The target was the ChsH2 rubredoxin-like zinc ribbon domain-containing protein from Streptomyces.

Target sequence: MWKGELHFQRCTWCRTAIFRRLLCPACASTDLTTERSSGIGTIHHVSIMGRNVGRPWALATIRMREEFSIRAKVLDVYRAHVGAVVCLDSGMEAGSQQISFRPYDAPARAKSAPTRK

Starting minibinder: GHVTYFSLKDMKKMVKLARKRAKKYGFKLAVKFLERLEKAIENGKASDDAMILGMMMYYDLKEKEQDPTYDVSYYEEILN

In silico complex, binder last:
């Protein structure tokens, strides 16, 4: 069940942020607590698949504000460049078990345009 | 940081390598998924979500080969 949140672990000894490792990479401690991420990060590397063939998509390495890295799909491949600020796309859980990010310049987090007419 | 462009041919190679690693670790569900994905890529029928998952598996299994403390167990939840 997708909850629309991203969690990571924090070493209680050295405060290193940890994602998907069994122990702290800095001090080898297993004394880790779970924290909720801000969901905001910066693209450090982008892989673009299907460019010029079908619908392109991007898989990025994103450095989160909490100083851990995650690989995830980035929506809007044409704005998925190195240095781009992205945010967790909590609205993309339907039909997918994959975490996605989108550009952080606010169009997806803006309150919906109130009127359709 | 850099931008890398991958073709479907590159993707097929990555999926094949991921399958070999998954087999080495005994991840039977991952092996079956990657076998189906390889055939789907060959037939032009692979979905974007399937290819993304296969690419993530390639990188994560490669990371675990280099660092045994890397945790790939969440793939069992995704594939079950």
């Amino acid at each position: 069940m997708w909850k629309g949140e991203l969690h990571f672990q924090r070493c209680t000894w050295c405060r290193t942020a940890i994602f998907r490792r069994l122990l702290c990479p800095a001090c080898a401690s297993t004394d880790l607590t779970t924290e909720r991420s801000s969901g905001i990060g910066t693209i450090h590397h982008v892989s673009i698949m299907g460019r010029n063939v079908g619908r392109p998509w991007a898989l990025a390495t994103i450095r989160m504000r909490e100083e851990f890295s995650i690989r995830a799909k980035v929506l809007d491949v044409y704005r998925a460049h190195v240095g781009a600020v992205v945010c967790l796309d909590s609205g993309m859980e339907a039909g997918s078990q994959q975490i996605s990010f989108r550009p952080y310049d606010a169009p997806a987090r803006a309150k919906s345009a109130p009127t359709r007419k | 940081g850099h931008v890398t462009y991958f073709s479907l041919k590159d993707m097929k190679k990555m999926v094949k390598l991921a399958r070999k690693r998954a087999k080495k670790y005994g991840f039977k569900l991952a092996v079956k998924f990657l076998e189906r994905l390889e055939k789907a890529i060959e037939n032009g029928k692979a979905s974007d979500d399937a290819m993304i998952l296969g690419m993530m598996m390639y990188y994560d299994l490669k990371e675990k080969e280099q660092d045994p403390t890397y945790d790939v167990s969440y793939y069992e939840e995704i594939l079950n």

All structures and changes in binding described here were predicted, not measured.

Round 1 tried Y5I+M11L+D48W: a worse binder, by prediction. The binder's Tyr5 had rested against target Ile48, which Ile5 only grazed, while Leu11 still met target Met49. Trp48 lay against target Arg55 and Trp57 but lacked Asp48's hydrogen bond to the latter. Either loss may have mattered, and the starting design remained the template, the best design so far.

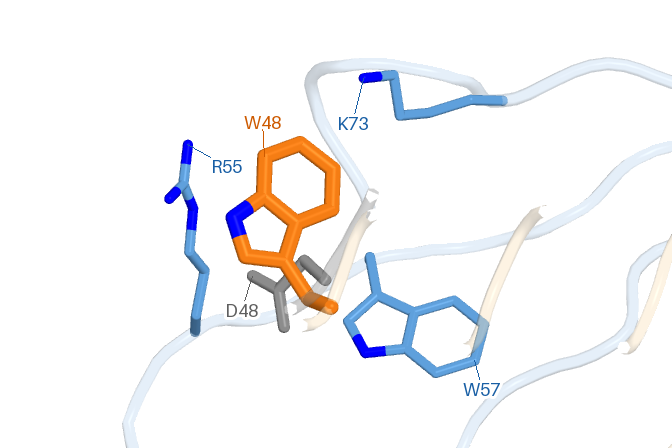
D48W beside target Arg55, Trp57 and Lys73, with the old side chain gray, the new one orange and target residues blue. Dashes in these pictures mark polar contacts in a single prediction; the discussion ignores those that don't recur across predictions.

In round 2, the prediction was that Y70E would make binding far weaker. Tyr70, in a binder loop, had leaned on target Arg21; glutamate found no lasting partner. The salt bridges from binder Glu63 and Asp67 to Arg21 also disappeared, suggesting that the ring had held the arginine in position for them.

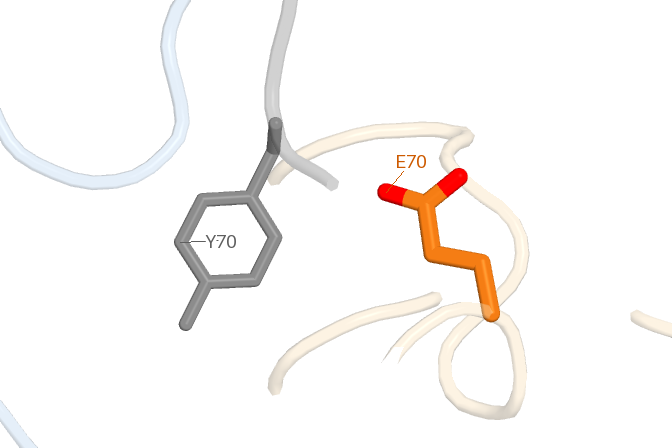
Y70E, with the old binder laid onto the new pose and no target residue near enough to draw.

According to the model, F6L in round 3 likely diminished binding. Like phenylalanine, leucine in the binder's strand touched target Ser47 and Met49, and its backbone added a hydrogen bond to target Gly50. Binder Asp48 lost its bond to target Trp57, but the contacts did not clearly explain the decline.

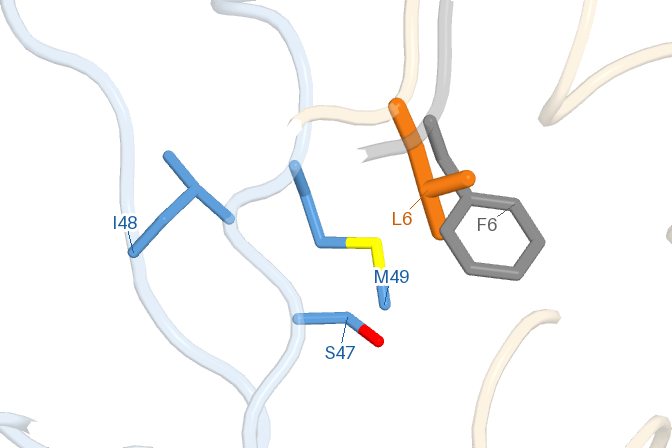
F6L beside target Ser47, Ile48 and Met49.

In round 4, the E63A variant's predicted grip was about as tight as before. Alanine removed a salt bridge from the binder's third helix to target Arg21, while binder Thr69 and Asp71 picked up contacts with that arginine. The bridge seemed replaceable, but the edit was not kept.

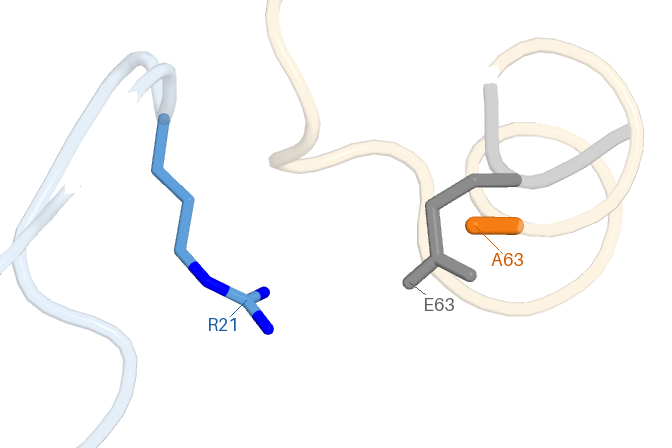
E63A beside target Arg21.

Round 5 tested V3S+Y70E: a far worse binder in the model. The binder's Val3 and Tyr70 had sat against target Ile48 and Arg21, respectively, and their replacements made only glancing contact. The pose shifted, and binder His2 and Thr4 lost their backbone bonds to target Val46. Given round 2, Y70E alone could have accounted for the drop.

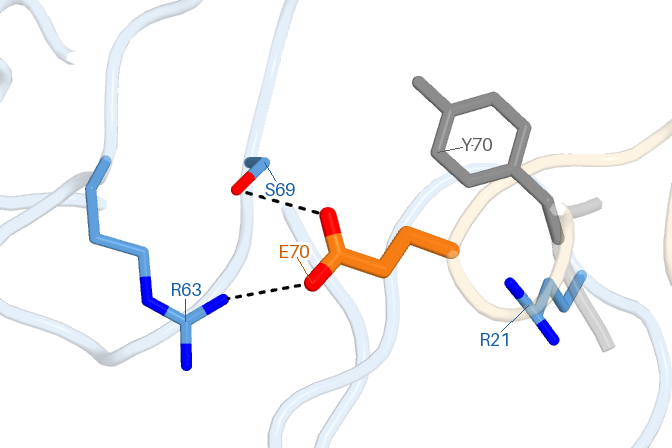
Y70E with target Arg21, Arg63 and Ser69, the old binder laid onto the new pose.

On round 6's prediction, F6M+D48F+M56R would weaken binding. Binder Met6 extended the backbone bonding to target Gly50 and Arg51, and Phe48 lay against target Arg55 and Trp57. Binder Met56 had covered target Leu59, whereas Arg56 bonded to target Gln98 and approached target Arg20. Repulsion between these arginines was a plausible cost, though it was not tested alone.

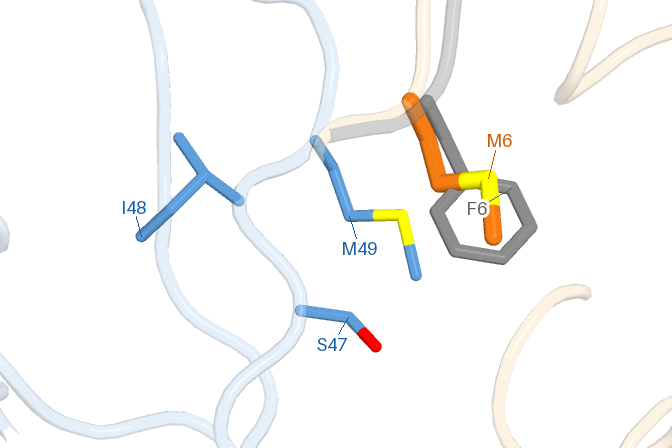
F6M beside target Ser47, Ile48 and Met49.

In round 7, the model indicated that I78S likely reduced binding. Ile78, in the binder's fourth helix, had only brushed target Gln97, and serine made no steady contact. So small an interface change explained little; perhaps isoleucine supported the binder's own fold.

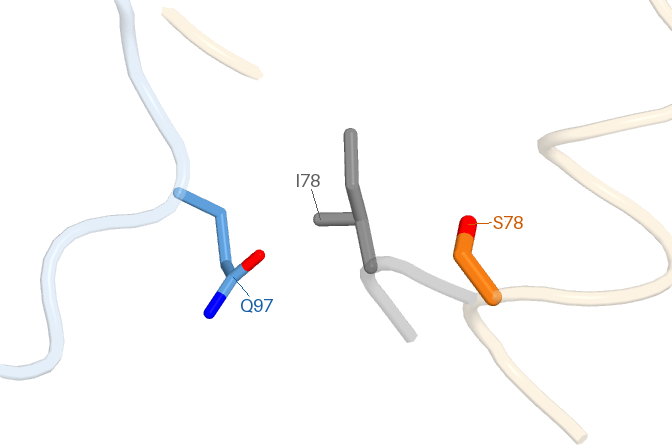
I78S beside target Gln97.

In round 8, the I52L variant's computed grip was tighter than before. Both side chains nestled against target Trp57, Lys73 and Gln98, but leucine branches farther from the backbone and may have suited this site, or the binder's helix, better. Binder Met11 now reached target Trp57, and Met56 reached target Arg71, although hydrogen bonds to target His45, Val46 and Trp57 were lost. This variant became the template.

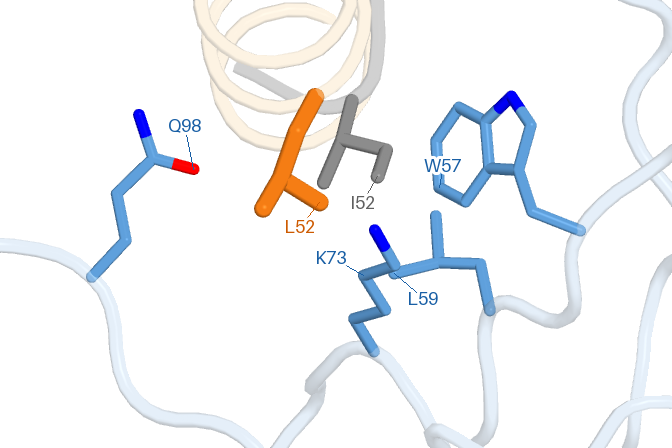
I52L among target Trp57, Leu59, Lys73 and Gln98.

Round 9 brought V3L+D60E+D71G: a poorer binder, as modelled. Binder Leu3 added contact with target Val46, and the salt bridge from position 60 moved from target Arg71 to Arg20. Binder Gly71 kept the backbone bond to target Arg20 but gave up aspartate's packing against Arg20, Arg21 and Leu22. Glycine may also have made the loop too flexible.

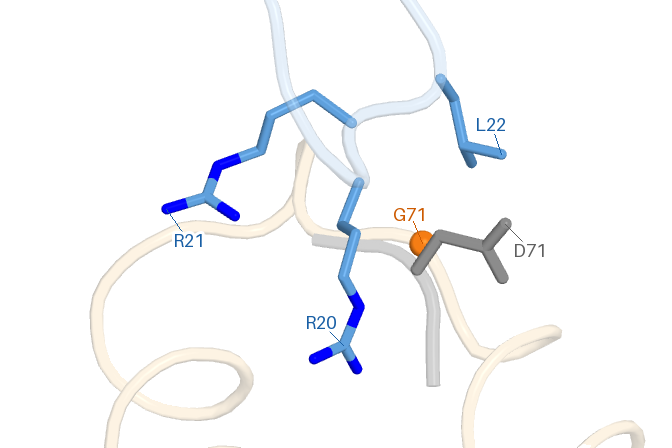
D71G beside target Arg20, Arg21 and Leu22.

In round 10, M51G+M55K+T69I was predicted to make binding far weaker. In the template, Met51 had skimmed target Trp57, Met55 had covered target Met49 and Trp57, and Thr69 had held target Leu22 and Leu23. The variant could not be placed reliably, so its contacts were unknown. Glycine within a helix and a charge facing a hydrophobic patch were both reasonable suspects.

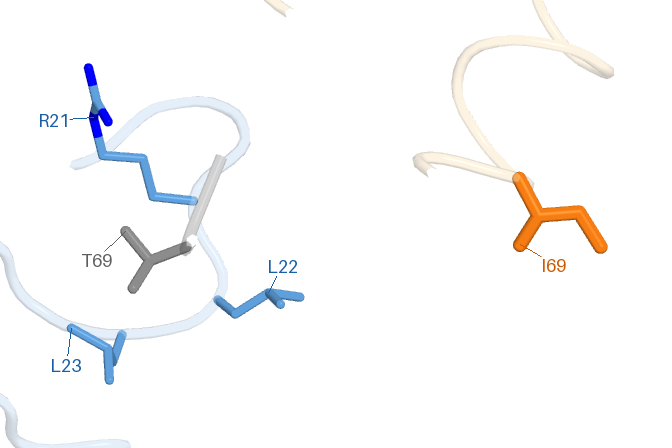
T69I with target Arg21, Leu22 and Leu23, the variant laid onto the earlier design's pose.

By the model's account, Y5E+D67M in round 11 likely diminished binding greatly. Binder Glu5 kept contact with target Ile48 and gained a salt bridge to target Arg51. Met67, however, could not replace Asp67's bridge to target Arg21; binder Glu63 lost its own bridge there, and Thr69 let go of target Leu22 and Leu23. Disruption of this loop probably outweighed the new charge pair.

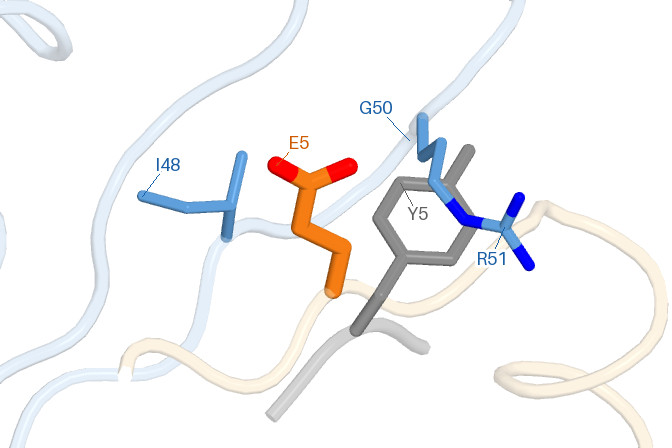
Y5E beside target Ile48, Gly50 and Arg51.

In round 12, the Y70T+D71V variant's predicted hold was looser than the template's. Binder Thr70 still touched target Arg21, but Val71 lost aspartate's packing and its backbone bond to target Arg20. The salt bridges to Arg21 and the backbone bond to target Leu22 went too, suggesting that the loop's contacts depended on one another.

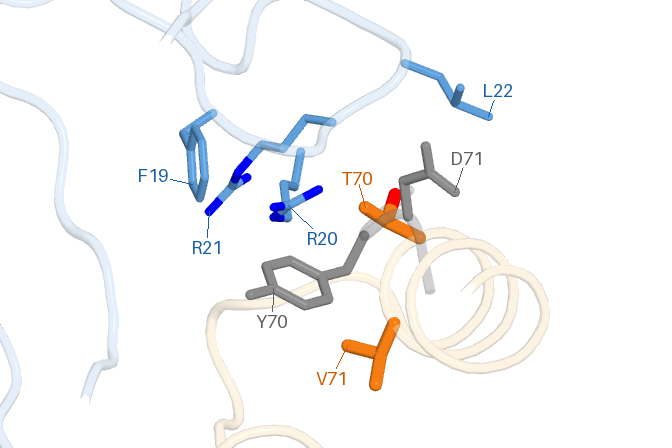
Y70T+D71V beside target Phe19, Arg20, Arg21 and Leu22.

Round 13 tried F6H+L53K: a better binder, by prediction. Binder His6 stayed against target Met49 and extended the backbone bonding from target Ile48 and Gly50 to Arg51, while binder His2 and Thr4 regained bonds to target Val46 and His45, respectively. Lys53, like leucine, scarcely reached target Gln98. Fuller strand pairing may have helped, though neither edit was isolated. Both entered the template.

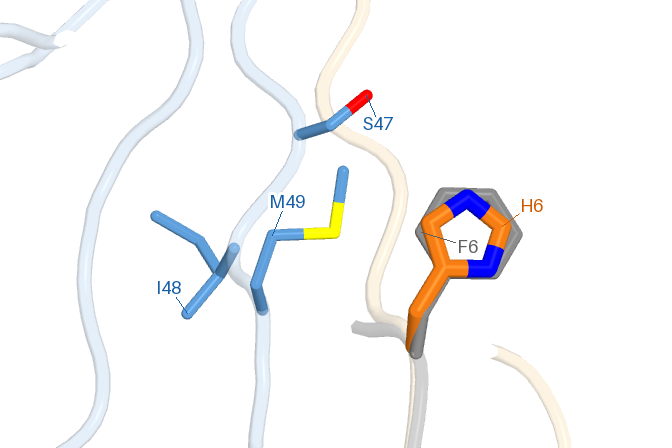
F6H beside target Ser47, Ile48 and Met49.

On round 14's prediction, S7T+L8S would leave binding about the same. Binder Thr7 met target Asn52, where Ser7 had lacked a regular partner, and Ser8 exchanged leucine's contact with target Val53 for hydrogen bonds to Asn52. The polar gains may have merely offset the hydrophobic loss, and the template stood.

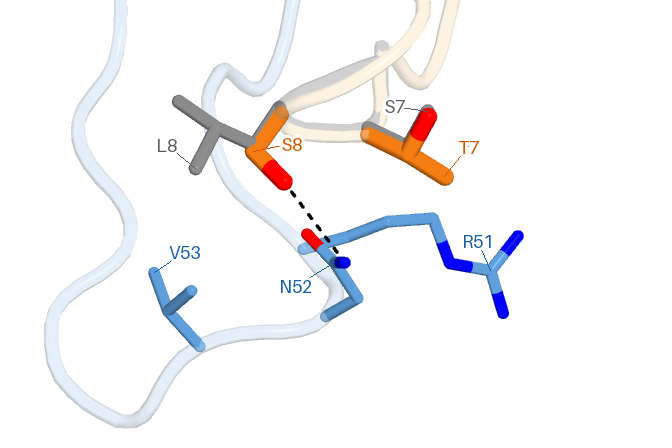
S7T+L8S beside target Arg51, Asn52 and Val53.

In round 15, the model suggested that K53Y+D67L likely weakened binding sharply. Binder Tyr53 lost lysine's faint touch on target Gln98, Leu67 forfeited the salt bridge to target Arg21, and strand bonds to target His45 and Val46 vanished. The parallel with round 11 pointed to a need for Asp67, although it was never changed alone.

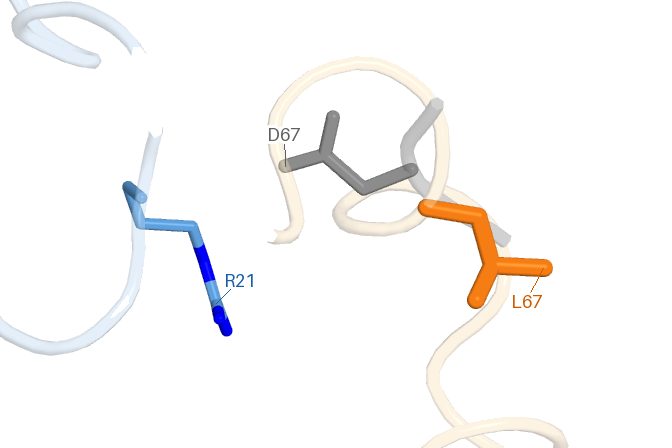
D67L beside target Arg21.

In round 16, the D48E+Y70F variant's modelled grip was neither clearly tighter nor looser. Binder Glu48 just reached target Arg55, where Asp48 had lacked a steady contact. Phe70 lay against target Arg20 and Arg21 as tyrosine had, implying that the ring mattered more than its hydroxyl. Neither edit was carried forward.

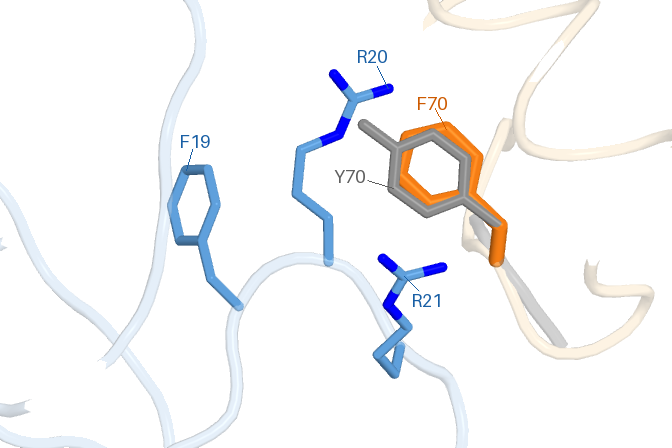
Y70F beside target Phe19, Arg20 and Arg21.

Round 17 tested Y5D+H6K+K53N: a better binder in the model. Binder Asp5 traded tyrosine's packing against target Ile48 and Arg51 for a salt bridge to Arg51. Lys6 kept contact with target Met49 and backbone bonds to Ile48 and Gly50, though not to Arg51. Asn53 hydrogen-bonded to target Gln98, which lysine had only grazed. The new polar pairings plausibly helped, and the edits were adopted together.

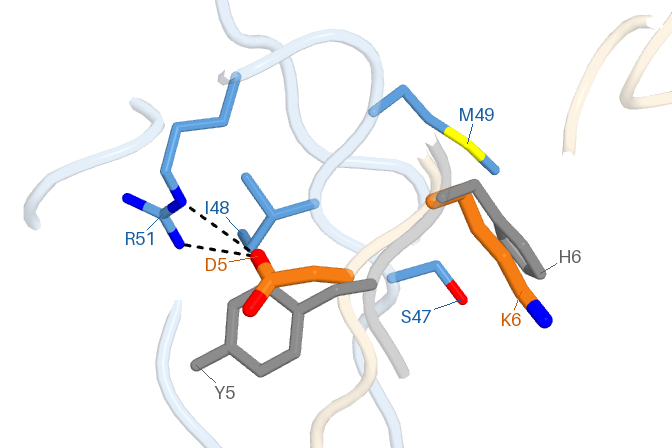
Y5D+H6K beside target Ser47, Ile48, Met49 and Arg51.

The best design overall came from round 17. It differed from the start by Y5D+F6K+I52L+L53N and was predicted to bind far better.

Final sequence: GHVTDKSLKDMKKMVKLARKRAKKYGFKLAVKFLERLEKAIENGKASDDAMLNGMMMYYDLKEKEQDPTYDVSYYEEILN

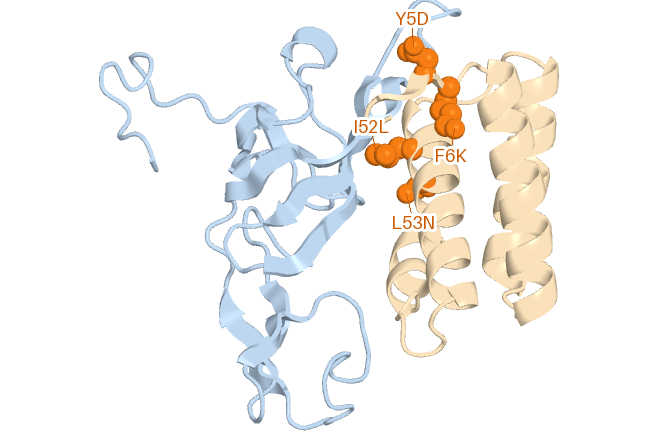
The whole final complex, with the target pale blue, the binder pale orange and side chains that differ from the start as orange spheres.

The predictions favored a binder that held this target in three regions. First, binder positions 2 to 6 paired through their backbone with target Val46, Ile48 and Gly50. Histidine or lysine at position 6 lay against target Met49 in improved designs, whereas leucine fared worse. An acid at position 5 could pair with target Arg51, but did not rescue a disturbed loop.

Second, the binder's third helix covered target Met49, Trp57, Leu59 and their neighbors with Leu52, Met55, Met56 and Tyr59. Leucine over isoleucine at position 52 was the only gain traced to a single edit, and the best design placed a short polar side chain at 53, facing target Gln98. Variants with a positive charge at binder position 55 or 56 did poorly, though always alongside other edits.

Third, the stretch from target Arg20 to Leu23 favored an intact binder loop: an acid at 67, backbone bonds from Thr69 and Asp71, and an aromatic ring at 70. Beyond the loop, binder Ile78 was preferred to serine. The changes to avoid here, on these predictions, were glutamate at 70 and, less certainly, a hydrophobic residue at 67 or the loss of aspartate at 71.